The starting design is an antibody Fv directed at ferrous iron transport protein A from Actinomycetes.

Target sequence: MGLWLGKPMRHTLQCMDADASTLAALPVGSRAVIETPLLDRARVRRLAELGLRAGTEVLVLHRTAGGGRVIAVQDARIALDRSTLRALPARSLPVGPA

Starting design: VH: EVQLQQSGPELVQPGASVKISCKTSGYDFTKELMHWVKQSHGKSLEWIGGIDPFTGETSYKQSFKDKATLTVDKSSSTAYMELNSLTSEDSAVYYCATDSQKYWGQGTLVTVSA VL: DILLTQSPAILSVSPGERVSFSCRASQSVGYALHWFQQRINGSPRLLIEYGSRSASGIPSRFSGSGSGTDFTLTINSVESEDIADYYCQQSYNDIWTFGSGTKLEIK

The predicted pose of the binder on its target:
Amino acid sequence: MGLWLGKPMRHTLQCMDADASTLAALPVGSRAVIETPLLDRARVRRLAELGLRAGTEVLVLHRTAGGGRVIAVQDARIALDRSTLRALPARSLPVGPA
Amino acid sequence: EVQLQQSGPELVQPGASVKISCKTSGYDFTKELMHWVKQSHGKSLEWIGGIDPFTGETSYKQSFKDKATLTVDKSSSTAYMELNSLTSEDSAVYYCATDSQKYWGQGTLVTVSA
Amino acid sequence: DILLTQSPAILSVSPGERVSFSCRASQSVGYALHWFQQRINGSPRLLIEYGSRSASGIPSRFSGSGSGTDFTLTINSVESEDIADYYCQQSYNDIWTFGSGTKLEIK
């Protein structure tokens, strides 16, 4: 995927499908289902060992300095830096019944 | 143990400025945003603004943009809020709090004399 | 701008009663709604975060529910030490908004 090969007009590829946005773009308090991280295989395996694999439901918690976030996976809390959040495709889920 | 220790009470004259400190310990200061909150006597809490201690980026509630200035000193793990051009409406207790909402300072009473 | 409306302004109860505090947001905040207790002369104390998650060390009689726009804090059996002001707070849009509070009194 050569989306950033020096072509700024490819900014639309970062937003070409609103449903395919990353965890980095979701507001605090959002529920989402993540997809396979867009990282090397070792990093993907490391995240999967923490419970972050395709199909995992997460809750976006408070921010951390430098653009990171804490997320919840059931009862576990995981701090992710900005670069990792931008590499986690996610589909937001609707909130429960009002 | 996480602690947010605020500077002591201030009694100031109208038109003056005051700088309140919030010294932190027990966590990595550069990992969490710091927020400041105002509470006038008998009133609800009002968010003033927040600061990212890693980047220095600030955000303010619109009504406080010309009133408050947020800064940090990473070397001392201390956040600061300066309030300028004080009036009696600025008399309140001011709190610092982490972005997780879990840790709050003890509050700093600012009294602007009549 | 997200407005939080708390109701009622005052709850007067007897010890042991179940009470509920209401917070309504003017637009959806997802799960980014939190509840605080503030006793006289005290700092705010986090009770419930993200709608329903209990903060560390909070007695089990406190519970939270809701998402989106309608949120409830419940004390299932009020104790005398629960006399305080209770605030909801949202963090959804990278700013904080607080409700006006509900005062809990003993009859």

Every structure and binding outcome here is computed, and none is measured. Residues are numbered sequentially along each chain, not by an antibody scheme.

The heavy chain sits against target residues His62 to Gly66. The light chain covers target Pro27 to Arg31, along with Leu59 and Leu61. Heavy-chain Asp99 and light-chain Asp94 form salt bridges with target Arg63, while light-chain Glu49 pairs with target Arg77. Each variant is made from, and compared with, the best design so far, called the incumbent.

## Variant 1

The mutations are heavy-chain Lys31→Ser + light-chain Tyr92→Phe. Lys31, in CDR-H1, makes a backbone-to-backbone hydrogen bond with target Ala65, and Tyr92, in CDR-L3, rests on target Pro27.

Predicted binding strength seems far lower than for the incumbent, and the starting design stays. The variant has no reliable pose, and the effects of shortening the lysine and removing the tyrosine hydroxyl cannot be separated.

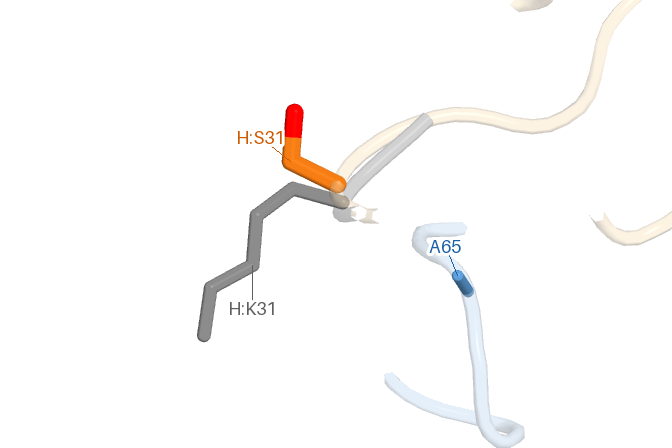
Heavy-chain Lys31→Ser beside target Ala65, with the old side chain gray, the new one orange and the target blue. Dashes in these pictures mark polar contacts in a single prediction; the text counts only contacts that most of the models share.

## Variant 2

Light-chain Tyr92→Asp replaces the ring lying against target Pro27 with a short, acidic side chain.

Set against the incumbent, this variant is predicted to be a much weaker binder and is discarded. Its placement is uncertain, but a carboxylate is probably a poor substitute for a ring beside nonpolar proline.

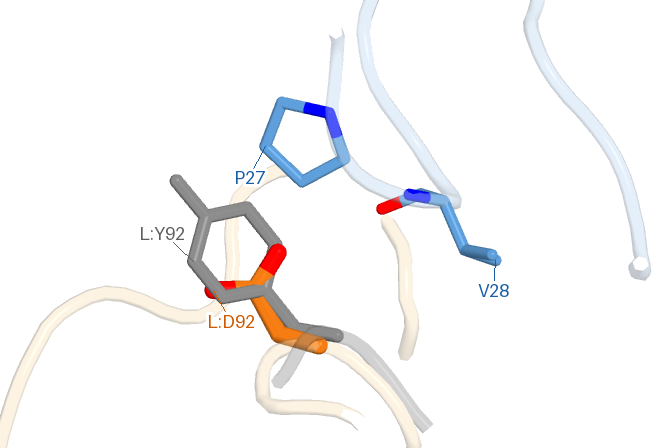
Light-chain Tyr92→Asp, overlaid on the earlier pose, near target Pro27 and Val28.

## Variant 3

Heavy-chain Thr30→Ile + Lys31→Phe makes CDR-H1 more hydrophobic. Thr30 only grazes target Ala65, to which Lys31 bonds through its backbone.

Once the pair is introduced, the modelled interaction strengthens, and this variant becomes the incumbent. Phe31 keeps the backbone bond and adds packing against target Thr64, while Ile30 remains peripheral. The added packing may help, although neither mutation is tested alone.

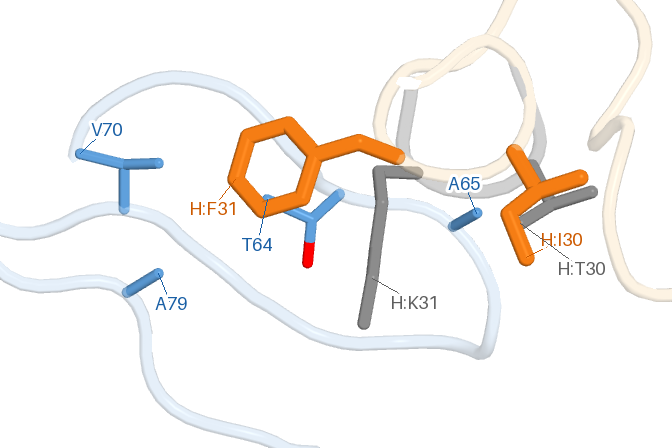
Heavy-chain Thr30→Ile + Lys31→Phe with target Thr64, Ala65, Val70 and Ala79.

## Variant 4

Heavy-chain Phe31→His + Leu33→Tyr alters the same loop. Phe31 contacts target Thr64 and Ala65, and Leu33 lies against target Arg63 and Thr64.

Predicted affinity goes down sharply, so the incumbent stands. His31 retains the backbone bond to Ala65 and Tyr33 still meets Arg63, but neither packs against Thr64. Losing nonpolar cover over that threonine may contribute, as may the bulk of tyrosine.

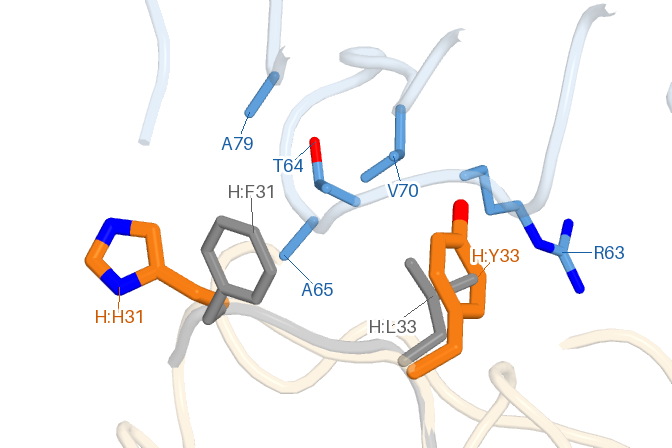
Heavy-chain Phe31→His + Leu33→Tyr near target Arg63, Thr64 and Ala65.

## Variant 5

Heavy-chain Phe54→Tyr + light-chain Ala32→Val enlarges a residue in each chain. Phe54, in CDR-H2, touches target Ala65, and Ala32, in CDR-L1, touches target Val28.

Carrying both mutations, the binder is greatly impaired in predicted binding, and neither is kept. No dependable pose emerges. Valine may crowd Val28, or the added hydroxyl may fit poorly near Ala65.

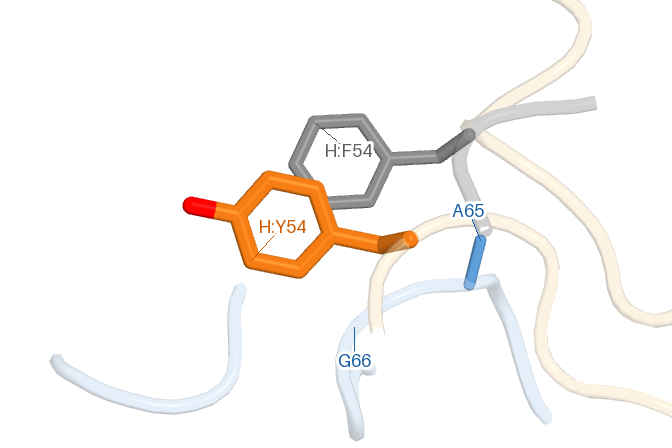
Heavy-chain Phe54→Tyr beside target Ala65 and Gly66.

## Variant 6

Light-chain Glu49→Asp + Asp94→His changes the framework residue paired with target Arg77 and the CDR-L3 residue paired with target Arg63.

The combination greatly weakens computed binding and is dropped. The complex cannot be placed with confidence. A shorter acid may fail to reach Arg77, and histidine lacks the negative charge that complements Arg63.

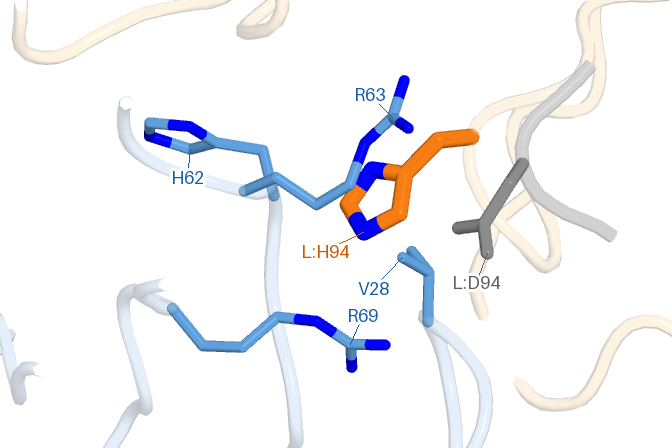
Light-chain Asp94→His, overlaid on the earlier pose, with target Val28, His62, Arg63 and Arg69.

## Variant 7

Light-chain Ser91→Asp puts a charge at a CDR-L3 position that just brushes target Val28.

Modelled binding strength seems far lower than for the incumbent, so serine stays. There is no trustworthy pose to inspect, but burying a carboxylate near valine would plausibly cost hydration with little in return.

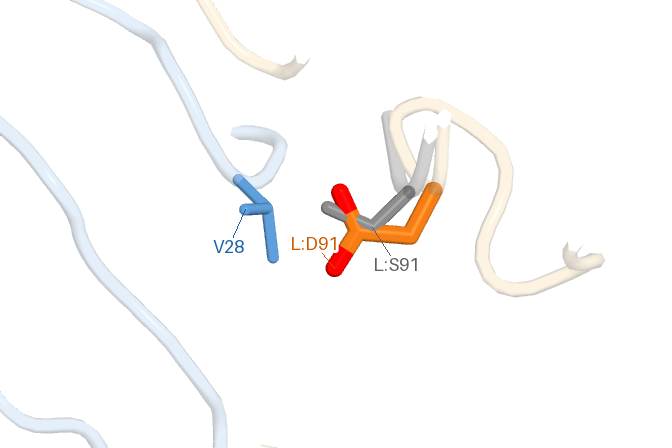
Light-chain Ser91→Asp next to target Val28.

## Variant 8

The mutations are light-chain Tyr31→Arg + Tyr92→Asp. Tyr31, in CDR-L1, lies across target Gly29, Arg31, Leu59 and Val95, hydrogen bonding to that arginine and to the glycine backbone. Tyr92 rests on target Pro27.

Against the incumbent, this variant is expected to be a far weaker binder and is set aside. Its pose is unresolved. Asp92 already caused a large predicted loss alone, so any further cost of placing arginine near target Arg31 is unknown.

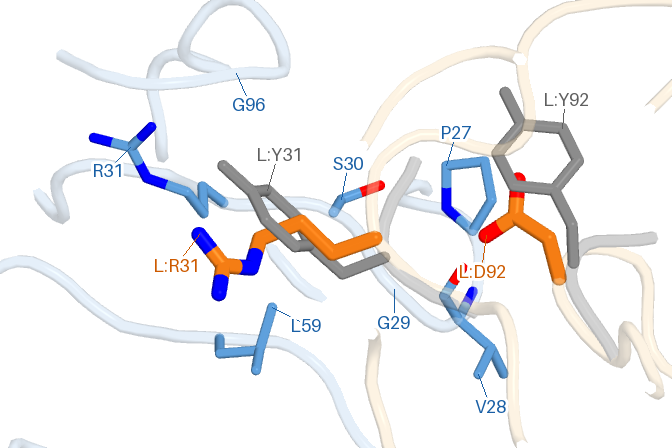
Light-chain Tyr31→Arg + Tyr92→Asp, overlaid on the earlier pose, with target Pro27 to Arg31, Leu59 and Gly96.

## Variant 9

Light-chain Tyr50→Leu replaces a CDR-L2 residue that covers target Leu59 and Leu61 and hydrogen bonds to the backbone of target His62.

Once leucine is introduced, the predicted interaction weakens greatly, and tyrosine is retained. Leu50 still touches both target leucines, and light-chain Arg53 gains contact with Leu61, but the bond to His62 disappears. Hydrophobic contact alone therefore appears insufficient without the reach and hydroxyl of tyrosine.

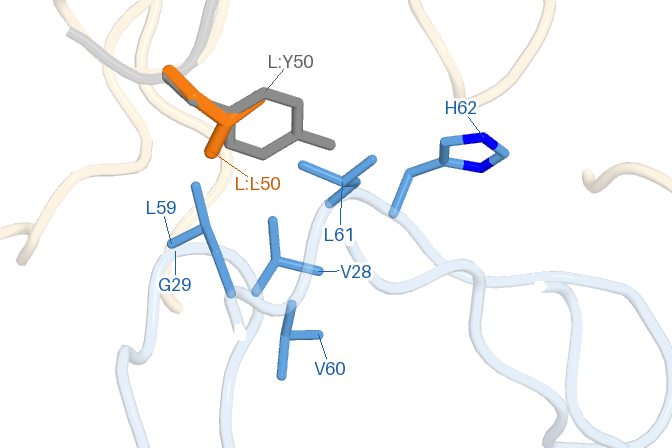
Light-chain Tyr50→Leu near target Leu59, Leu61 and His62.

## Variant 10

Heavy-chain Pro53→Ala removes a CDR-H2 ring that leans on target Ala65.

Predicted affinity stays about the same, and the incumbent is kept. Ala53 makes no persistent contact with the target, which suggests that the proline contact contributes little.

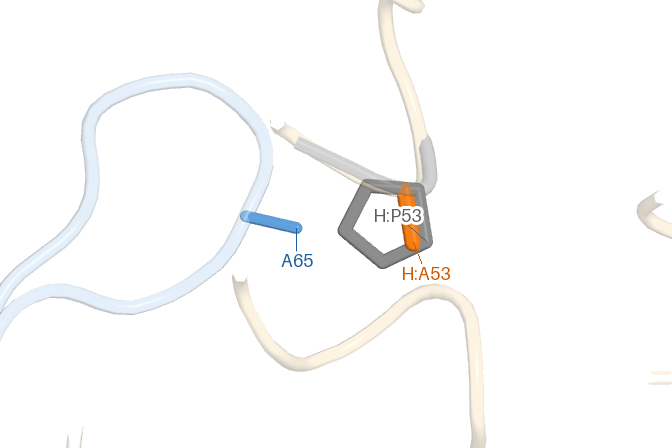
Heavy-chain Pro53→Ala beside target Ala65.

## Variant 11

This variant combines heavy-chain Phe31→Tyr + light-chain Arg53→Gly. Phe31 meets target Thr64 and Ala65. Arg53, in CDR-L2, touches target Leu59 and sits near the like charge of target Arg77.

With these mutations, the binder is essentially unchanged in predicted binding, and neither is adopted. Tyr31 preserves the old contacts and reaches target Ala79. Gly53 has no stable contact, and light-chain Tyr50 loses touch with Leu59. Reduced repulsion may offset the lost packing, or both changes may matter little.

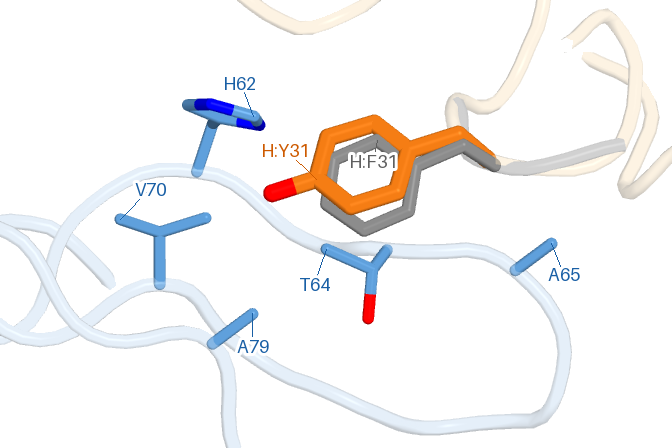
Heavy-chain Phe31→Tyr near target Thr64, Ala65 and Ala79.

## Variant 12

Light-chain Tyr92→Arg exchanges the ring on target Pro27 for a long, positively charged side chain.

The mutation improves predicted binding and joins heavy-chain Ile30 and Phe31 in the incumbent. Arg92 still lies against Pro27 and adds hydrogen bonds to target Ser30 and the Val28 backbone. Elsewhere, heavy-chain His35 bonds to target Arg63, and light-chain Asp94 gains a salt bridge with target Arg69. Arginine probably suits the site because its aliphatic stem preserves packing while its tip donates hydrogen bonds, a combination aspartate cannot offer.

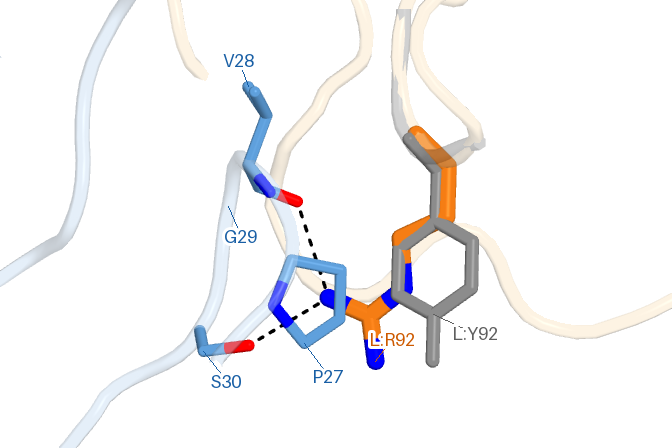
Light-chain Tyr92→Arg with target Pro27, Val28, Gly29 and Ser30.

## Variant 13

The mutations are heavy-chain Ile30→Val + light-chain Asp94→Phe. Ile30 skims target Ala65, while Asp94 forms salt bridges with target Arg63 and Arg69.

Computed binding strength seems lower than for the incumbent, which remains in place. Val30 is still marginal. Phe94 packs against target Val28 and both arginines, but the salt bridges vanish, as does the bond from heavy-chain His35 to Arg63. Lost charge pairing is the likelier cause, though it is not isolated.

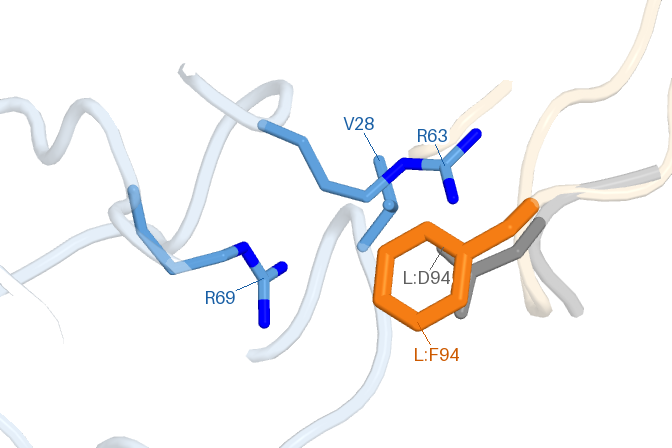
Light-chain Asp94→Phe among target Val28, Arg63 and Arg69.

## Variant 14

Light-chain Ala32→Thr + Arg92→Tyr enlarges the alanine on target Val28 and restores tyrosine where arginine engages target Pro27, Val28 and Ser30.

Compared with the incumbent, the variant is modelled as a much weaker binder and is not kept. Both new residues contact target Gly29, and Tyr92 also meets target Val95. Light-chain Tyr31 loses its backbone bond to Gly29, and heavy-chain contacts rearrange. Because Tyr92 coexists with that bond in earlier designs, the branched threonine may be displacing CDR-L1.

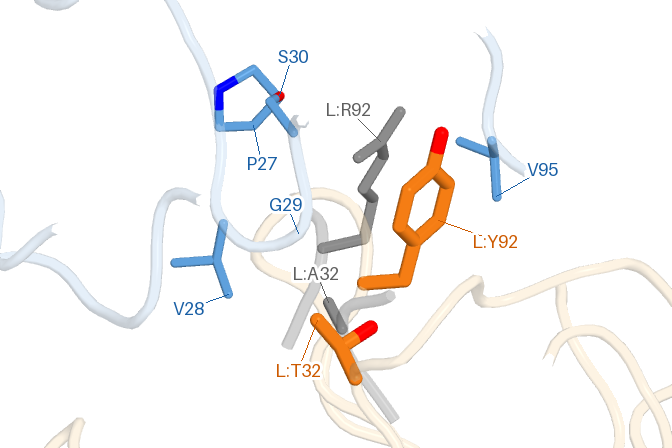
Light-chain Ala32→Thr + Arg92→Tyr with target Pro27 to Ser30 and Val95.

## Variant 15

Heavy-chain Phe31→Lys + Asp99→Leu restores the original lysine and removes a CDR-H3 charge. Phe31 contacts target Thr64, Ala65 and Ala79 in the incumbent. Asp99 holds target Arg63 through packing, a salt bridge and a hydrogen bond to its backbone.

Once both are introduced, the predicted interaction strengthens, and the variant becomes the incumbent. Lys31 keeps only the backbone bond to Ala65, and Leu99 scarcely reaches target His62. Heavy-chain Glu32 switches from packing against His62 to hydrogen bonding with it, heavy-chain Leu33 shifts from Arg63 to Thr64 and Ala65, and heavy-chain His35 loses its bond to Arg63. These contacts do not readily explain the gain, although the loops may settle more favorably.

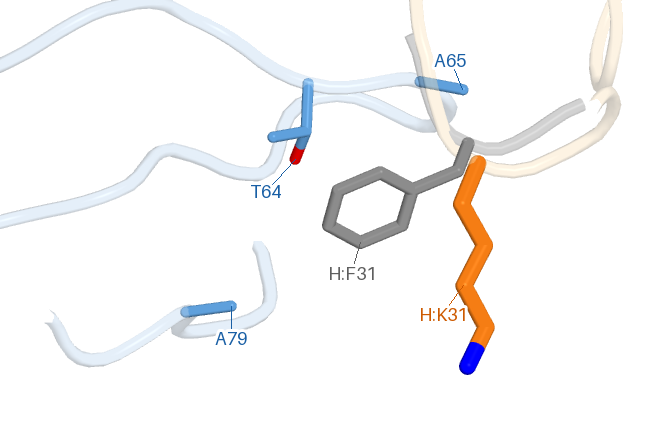
Heavy-chain Phe31→Lys beside target Thr64, Ala65 and Ala79.

## The resulting design

Variant 15 is the best overall, with predicted binding far better than at the start and a confidently modelled interface. Its net mutations are heavy-chain Thr30→Ile + Asp99→Leu and light-chain Tyr92→Arg.

Final design: VH: EVQLQQSGPELVQPGASVKISCKTSGYDFIKELMHWVKQSHGKSLEWIGGIDPFTGETSYKQSFKDKATLTVDKSSSTAYMELNSLTSEDSAVYYCATLSQKYWGQGTLVTVSA VL: DILLTQSPAILSVSPGERVSFSCRASQSVGYALHWFQQRINGSPRLLIEYGSRSASGIPSRFSGSGSGTDFTLTINSVESEDIADYYCQQSRNDIWTFGSGTKLEIK

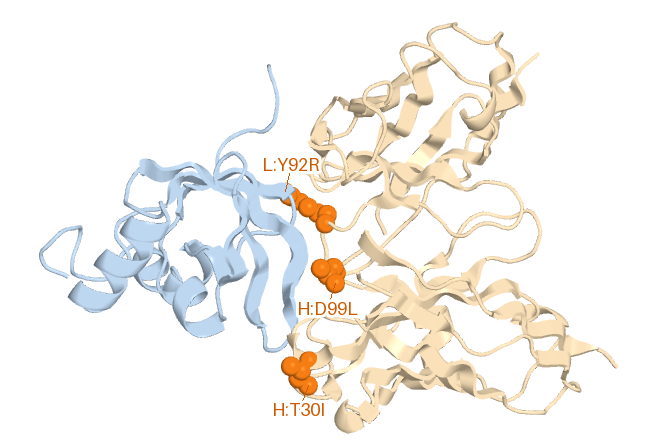
The final complex, with the target pale blue, the binder pale orange and side chains that differ from the start as orange spheres.

## What the predictions favor

Along target Pro27 to Ser30, the predictions favor a long hydrogen-bond donor at light-chain position 92, where arginine gives the only gain traced to a single mutation. Nearby, they favor keeping light-chain Tyr31 and the small Ala32 and Ser91. Target Leu59 to His62 is best served by light-chain Tyr50, which combines packing with a bond to the target backbone. Light-chain Glu49 and Asp94 supply acidic partners for target Arg77 and Arg63, although their evidence, like that for Tyr31 and Ala32, comes from paired mutations.

In the heavy chain, the favored arrangement has Leu33 against target Thr64 and Ala65, with Glu32, the backbone of residue 31 and Asp52 hydrogen bonding to target His62, Ala65 and Gly66, respectively. Position 31 can accommodate lysine, phenylalanine or tyrosine, and position 99 need not be acidic. Heavy-chain Pro53 and light-chain Arg53 appear dispensable.

The predictions argue most directly against aspartate at light-chain positions 91 and 92 and leucine at light-chain position 50. More tentatively, they disfavor branched residues at light-chain position 32, a bulky ring at heavy-chain position 33 and loss of the acid at light-chain position 94.